Student: How does a small helical binder hold on to a surface that mixes oily and aromatic side chains with charges of both signs? That is the problem posed by a SpaA-like prealbumin fold domain-containing protein from Eubacteriales.

The target sequence: MNNEKRDNRNKAGKLGKIIVNVFMESKNGSKMEGIKINLYRINGVSPQLEISKLTDKNGVVIFDNLSPGNYRVIEIIDKEIYEKPIYKSWNEVNISNYLKETVIDIINRKKRS

The starting 94-residue minibinder: MKSRKEKILEVIEEAAELFDSIPGFPKDVVEYYKLVFDEIGDDKELQRKEIRQYRRSLDAAEKRIESIEGDPSYLKKLLKEARERVEELEKLVS

Computed backbone of the complex, before any changes:
Amino acid sequence: MNNEKRDNRNKAGKLGKIIVNVFMESKNGSKMEGIKINLYRINGVSPQLEISKLTDKNGVVIFDNLSPGNYRVIEIIDKEIYEKPIYKSWNEVNISNYLKETVIDIINRKKRS
Amino acid sequence: MKSRKEKILEVIEEAAELFDSIPGFPKDVVEYYKLVFDEIGDDKELQRKEIRQYRRSLDAAEKRIESIEGDPSYLKKLLKEARERVEELEKLVS
């Protein structure tokens, strides 16, 4: 936008955040480090990978500085070892002027063999 | 006998040529939908919701095809085929 008097503060001042916590077996279980989490933007257009991160030693990924829009969080995990993940609050998030921060808890369970 | 999930994944895979052939279009579309439909399994309501999202991806592809330089005829043919397959999926989950 080149109305020269409009500045980027309107876009940057209300940025959102998605916090992802990854656990083994239950929310009281071990935190899972090194788990790949993909963040996709899906707001009314074809989905596009926004960013991919690994969980830290506390089992956490933070996606910050997110513009308003619809997002989806997808955990990438070895399906030979783990059952499909459980998303406690679903894995779709709308970031808006009302909802700037969301927490998603993911629970993984090993397959029995 | 194929489950609904298996039929859906087949349709998504068939669209790979379309999405891979559109200049400047996001490259992860087919893989994204394969991950999502695999995760939701045979939950019919979630399948319905995500098929609607997939149709919106075809709408976005159409807009991109309309803006490319060169002859879009082959891409439009692939798009038409993909839309027909989505209609079959919509009936499957109706």
């Amino acid at each position: 936008m080149n109305n020269e008097k409009r500045d980027n503060r309107n876009k940057a001042g209300k940025l959102g955040k998605i916090i992802v916590n990854v656990f083994m077996e239950s929310k009281n279980g071990s935190k899972m480090e090194g788990i790949k989490i993909n963040l996709y933007r899906i707001n009314g257009v074809s989905p596009q990978l926004e960013i991919s991160k690994l969980t830290d030693k506390n089992g956490v990924v933070i996606f910050d500085n997110l513009s308003p829009g619809n997002y989806r969080v997808i955990e990438i995990i070895d399906k030979e070892i783990y059952e499909k993940p459980i998303y406690k609050s679903w894995n779709e998030v709308n970031i808006s002027n009302y909802l700037k921060e969301t927490v998603i808890d993911i629970i993984n369970r090993k397959k029995r063999s | 006998m194929k489950s609904r999930k298996e039929k859906i994944l087949e349709v998504i895979e068939e669209a790979a040529e379309l999405f891979d052939s559109i200049p400047g279009f996001p490259k992860d579309v087919v893989e994204y939908y394969k991950l999502v439909f695999d995760e939701i399994g045979d939950d019919k309501e979630l399948q319905r919701k995500e098929i609607r999202q997939y149709r919106r991806s075809l709408d976005a592809a159409e807009k991109r095809i309309e803006s490319i330089e060169g002859d879009p005829s082959y891409l439009k043919k692939l798009l038409k085929e993909a839309r027909e397959r989505v209609e079959e999926l919509e009936k499957l989950v109706s």

Tutor: It has to cover nonpolar patches while leaving charged groups a partner or access to water. Every structure and effect on binding here comes from computation, not measurement.

Student: The first design changes the binder's L to S at position 35, V to I at 36, E to G at 39 and L to V at 46. In helix 2, L35 touches target I74 and I76, V36 meets target R72, and E39 hydrogen-bonds to target K84 and Y87. In helix 3, L46 touches target W90. Does this hurt or help?

Tutor: It hurts predicted binding badly, and no reliable pose emerges. Serine and glycine may sacrifice both contact and helix stability.

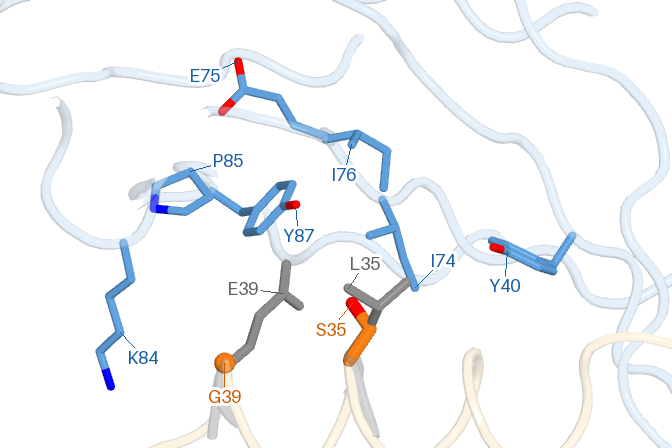
E to G at 39 and L to S at 35 are overlaid on the earlier pose near target I74, I76 and Y87, with old side chains gray, new ones orange and target residues blue. Here and below, any dashes link polar atoms that lie close in one sampled model; a bond that most other predictions lack is treated as absent in the text.

Student: Take F to Y at position 25, Y to I at 33, D to W at 38 and L to I at 46. The originals contact target S46, P47, K79 and W90, respectively. Is this stronger than the running best, still the starting design?

Tutor: No, it is predicted to be far weaker, with no trustworthy placement. Losing the salt bridge to target K79 could contribute.

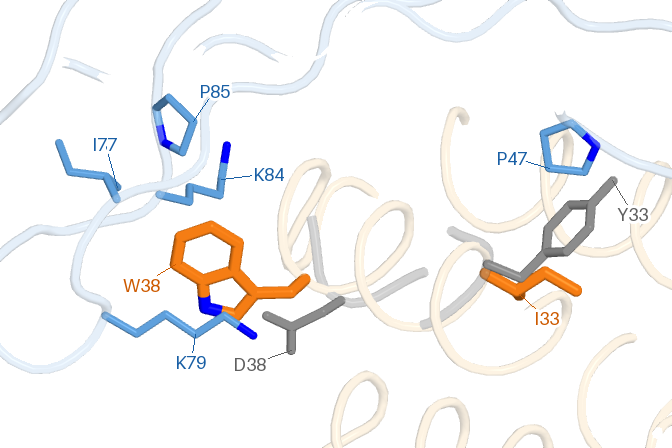
D to W at 38 and Y to I at 33 appear with target P47 and K79.

Student: How do D to I at position 28 and V to E at 36 look? The binder's loop residue D28 grazes target L49, while V36 rests against target R72.

Tutor: Poor; computed binding deteriorates sharply and the pose is uncertain. A nearby arginine seemingly does not guarantee glutamate a useful salt bridge, though either change could be responsible.

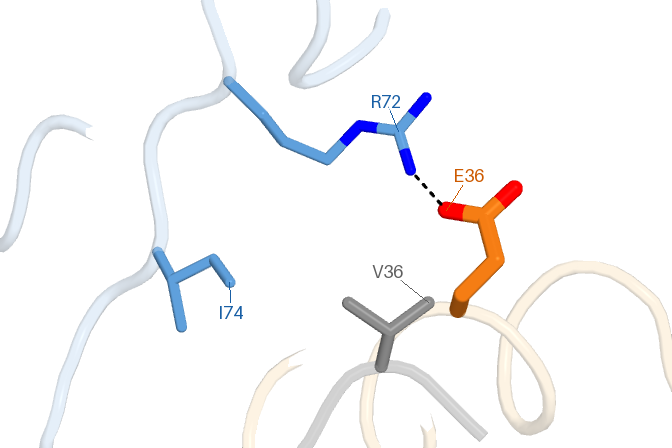
V to E at 36 appears with target R72 and I74.

Student: Briefly: Y to T at position 32, Y to R at 33, E to N at 50 and S to T at 57? Y32 lies against target Y40, I42, P47 and I74 and hydrogen-bonds to R72. The others contact target P47, R72 and S46, respectively.

Tutor: They greatly impair predicted binding, leaving no dependable complex. Removing aromatic rings and a salt bridge together probably costs too much.

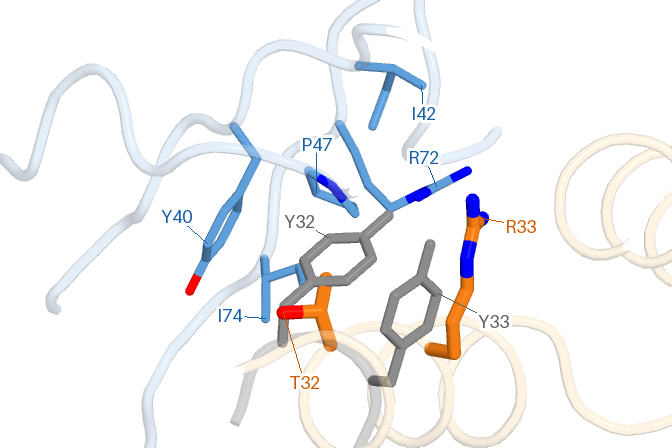
Y to T at 32 and Y to R at 33 appear with target Y40, P47 and R72.

Student: Say whether F to L at position 25, L to M at 35, E to Y at 39 and L to I at 46 hurt or help. The old residues touch target S46, I74 and I76, K84 and Y87, and W90, in that order.

Tutor: They hurt severely in the prediction. Without a credible pose, contacts cannot explain why.

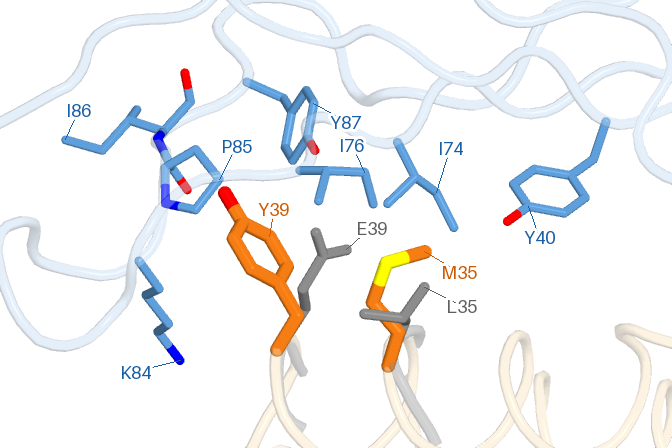
E to Y at 39 and L to M at 35 are overlaid on the earlier pose near target I74, K84 and Y87.

Student: Consider L to N at position 35, E to W at 39, K to R at 49 and E to D at 50. L35 touches target I74 and I76, and E39 target K84 and Y87. K49 and E50 form salt bridges with target E92 and R72, respectively. Is this stronger?

Tutor: Yes, it is predicted to be stronger and becomes the running best. W39 keeps the backbone hydrogen bond to target K84, adds one to the backbone of P85, and lies against both, plus Y87, W90 and N91. N35 makes little contact, the salt bridges persist, and binder S57 gains a hydrogen bond to target S46. The broad indole ring plausibly drives the gain, though it is not tested alone.

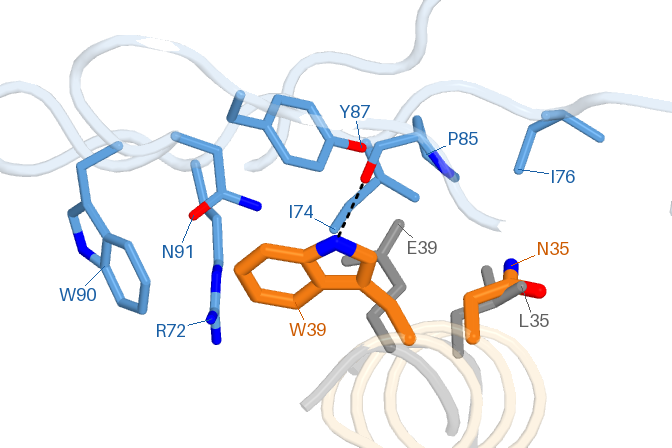
E to W at 39 and L to N at 35 appear with target I74, P85, Y87 and W90.

Student: On that background, how do Y to L at position 33, L to S at 46, R to H at 49 and R to I at 56 look? The originals contact target P47, W90, E92 and the backbone of G44, respectively.

Tutor: Poor; expected binding falls steeply, with no clear placement. Losses of nonpolar and polar contacts may add up.

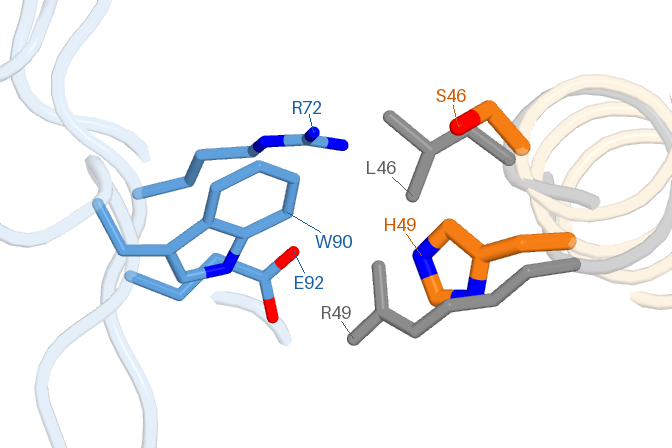
R to H at 49 and L to S at 46 are overlaid on the earlier pose near target R72, W90 and E92.

Student: Briefly: V to E at position 29 and R to Q at 49? V29 brushes target S46 and P47, while R49 pairs with target E92 near R72.

Tutor: They strongly impair modelled binding, and the binder shifts. E29 meets target P47 and Q49 meets target I42. Despite new polar contacts elsewhere, binder W39 and L46 leave target W90, and W39 loses its bond to P85, which may explain the drop.

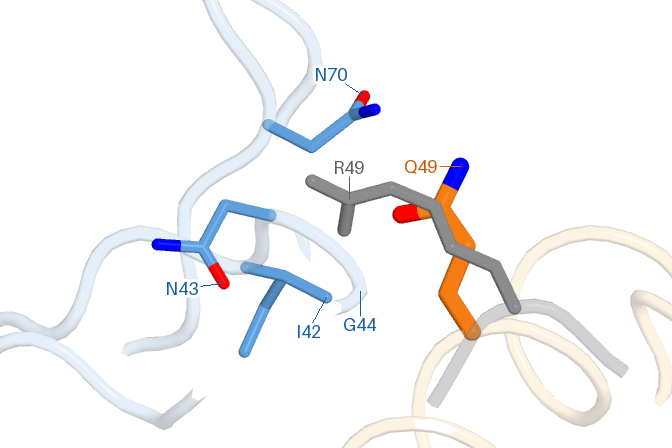
R to Q at 49 appears near target I42 and N43, with the old binder overlaid on the new pose.

Student: Do D to W at position 28 and R to T at 56 hurt or help? D28 touches target L49, and R56 hydrogen-bonds to the backbone of target G44.

Tutor: They hurt predicted binding. W28 spreads over target Y40, P47, Q48 and L49, and T56 touches target V45. Perhaps the added contact fails to repay the lost hydrogen bond.

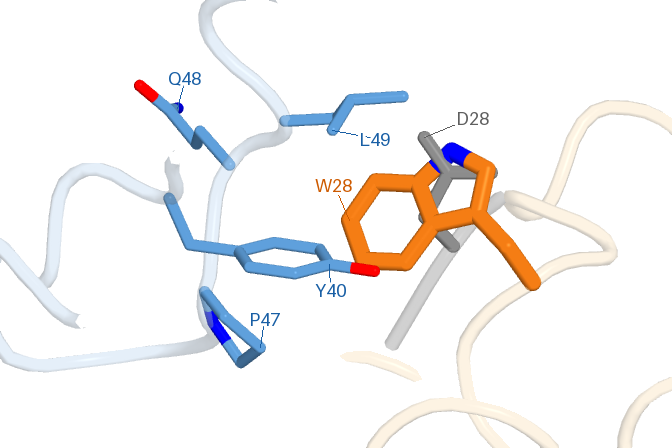
D to W at 28 appears with target Y40, P47, Q48 and L49.

Student: Is Y to L at position 32 with N to S at 35 stronger than the running best? Y32 sits among target Y40, I42, P47 and R72, while N35 skims target I74 and I76.

Tutor: No, it is computed to be much weaker, and its pose is unresolved. Leucine cannot supply tyrosine's flat ring or hydrogen bond to target R72, a likely cost.

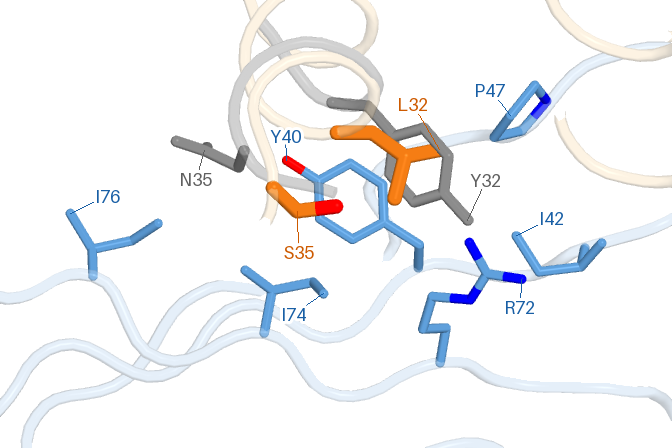
Y to L at 32 and N to S at 35 appear with target Y40, R72 and I74.

Student: How do Y to L at position 33 and I to L at 40 look? Y33 rests on target P47, and binder I40 scarcely reaches target K84.

Tutor: Poor; predicted binding deteriorates greatly, without a convincing pose. Aromatic rings often stack well on proline, so leucine may be an inadequate substitute at 33.

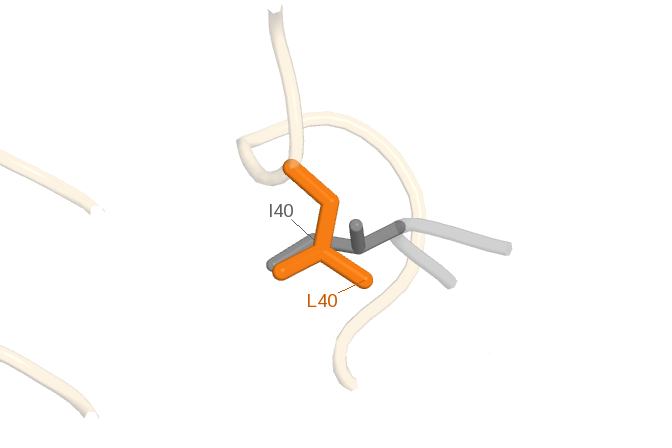
I to L at 40 is shown, with no target residue close enough to draw.

Student: Briefly: D to E at position 50 and Q to R at 53? In helix 3, D50 pairs with target R72, and Q53 hydrogen-bonds to the backbone of target V45.

Tutor: They improve predicted binding, and both carry forward. R53 forms a salt bridge with target E92, and E50 keeps the one with R72, although each also lies near a like charge. Binder V36 gains target I74, while W39 loses target N91. Matching the target's charge pair with an opposite pair may explain the gain.

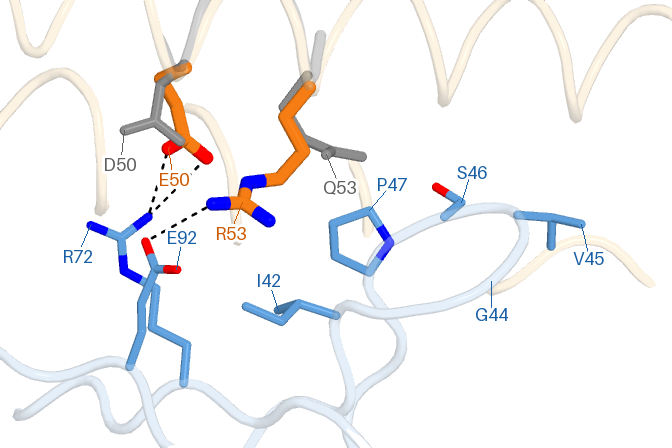
Q to R at 53 and D to E at 50 appear with target V45, R72 and E92.

Student: Say whether N to L at position 35, W to E at 39, R to K at 53 and S to N at 67 hurt or help. N35 grazes target I74 and I76, W39 covers target K84, P85, Y87 and W90, R53 pairs with target E92, and S67 has no lasting contact.

Tutor: They hurt computed binding heavily. L35 rests on those isoleucines and K53 keeps the salt bridge. E39 hydrogen-bonds to target N91 but gives up P85 and W90, probably the main loss.

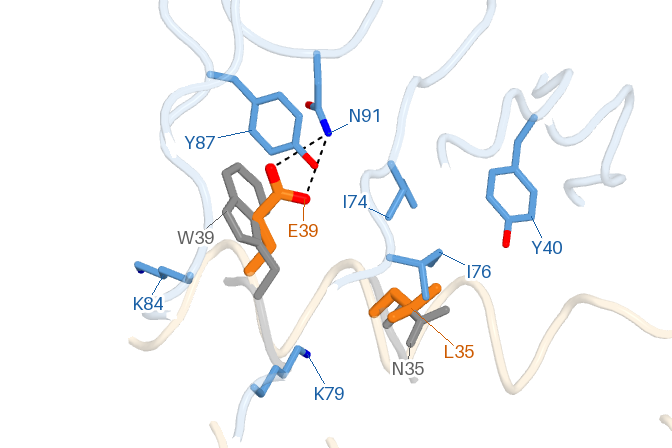
W to E at 39 and N to L at 35 appear with target I74, I76, Y87 and N91.

Student: Is D to F at position 28 with W to M at 39 stronger? D28 touches target L49, and W39 covers the loop around target P85.

Tutor: No, far weaker in the prediction. F28 still touches target L49. M39 reaches target Y87, W90 and N91 but loses P85, suggesting that a flexible, oily chain cannot replace the indole.

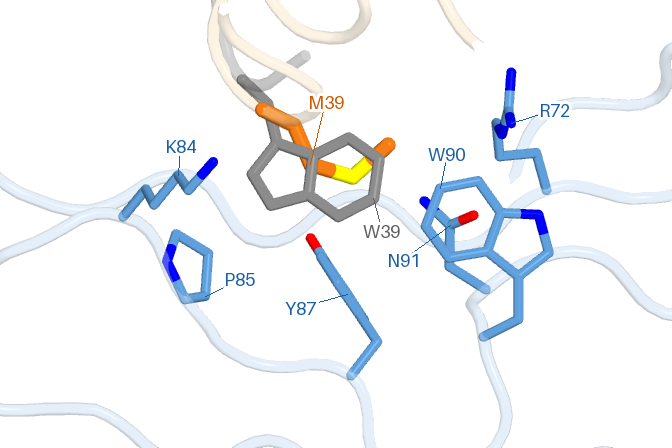
W to M at 39 appears with target P85, Y87, W90 and N91.

Student: How do N to V at position 35 and W to I at 39 look? Again, N35 skims target I74 and I76, and W39 covers that loop.

Tutor: Poor; modelled binding drops sharply. V35 touches target I74, and I39 retains target Y87 and W90 but loses the hydrogen bonds to K84 and P85, a plausible cause. As in the previous two designs, binder V36 also loses target I74.

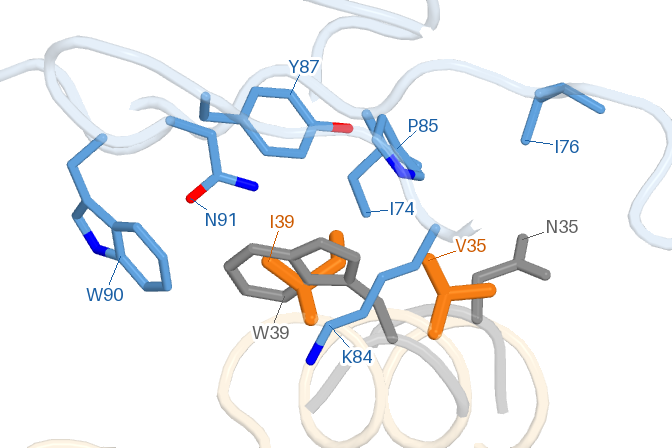
W to I at 39 and N to V at 35 appear with target I74, P85, Y87 and W90.

Student: Briefly: Y to P at position 32 and R to K at 53? Y32 contacts target Y40, P47, R72 and I74, and R53 pairs with target E92.

Tutor: They severely impair expected binding, and no reliable arrangement appears. Proline removes the aromatic ring and may distort helix 2.

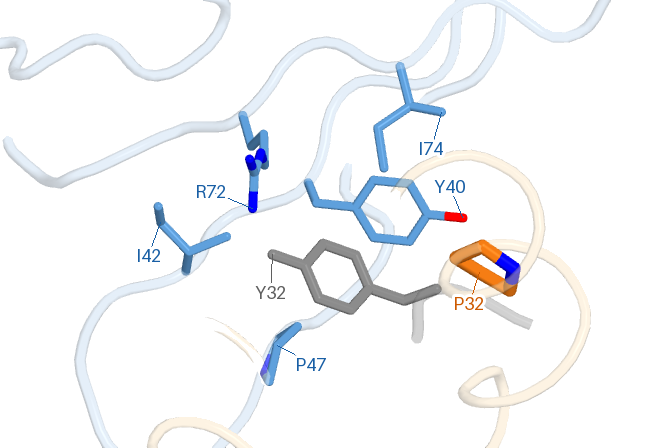
Y to P at 32 is overlaid on the earlier pose near target Y40, P47, R72 and I74.

Student: Do D to S at position 28, Y to K at 33, V to T at 36 and L to A at 46 hurt or help? The originals touch target L49, P47, R72 with I74, and W90, respectively.

Tutor: They hurt predicted binding greatly, leaving the pose in doubt. Smaller or more polar side chains probably erode the nonpolar contact.

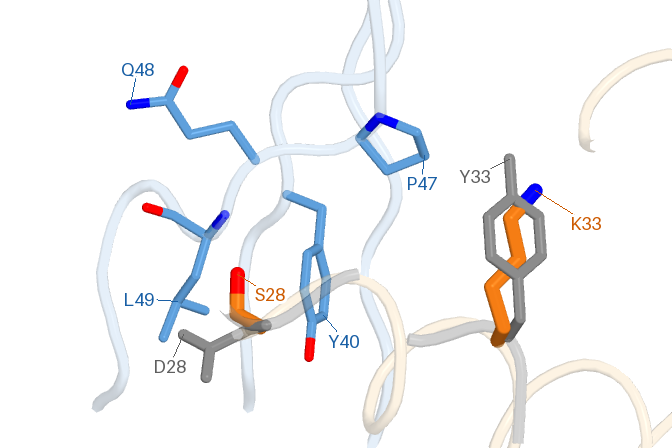
D to S at 28 and Y to K at 33 are overlaid on the earlier pose near target P47 and L49.

Student: Which design is best overall?

Tutor: The one carrying L to N at position 35, E to W at 39, K to R at 49 and Q to R at 53, with position 50 back at E. Its predicted binding is far better than the starting design's, and its interface is modelled with confidence.

Its sequence: MKSRKEKILEVIEEAAELFDSIPGFPKDVVEYYKNVFDWIGDDKELQRREIRRYRRSLDAAEKRIESIEGDPSYLKKLLKEARERVEELEKLVS

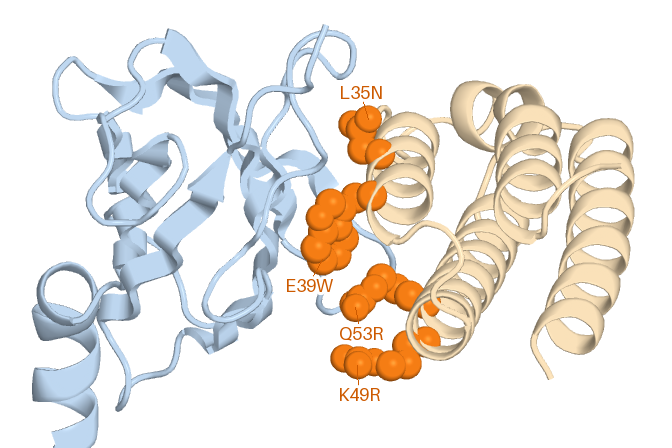
The whole final complex shows the target pale blue, the binder pale orange, and side chains that differ from the start as orange spheres.

Student: What does this target want from a binder?

Tutor: The predictions favor aromatic side chains along helix 2: tyrosine at 32, hydrogen-bonded to target R72, tyrosine at 33 against target P47, and tryptophan at 39 across target K84, P85, Y87 and W90. Nonpolar V36 and L46 support them against target I74 and W90. Binder D38, E50 and R53 supply opposite charges for target K79, R72 and E92.

Since changes always come in groups, each position's role remains an inference. Still, the predictions argue against replacing those aromatics, even with oily side chains, against making 36 or 46 smaller or more polar, and against counting on extra bulk at 28.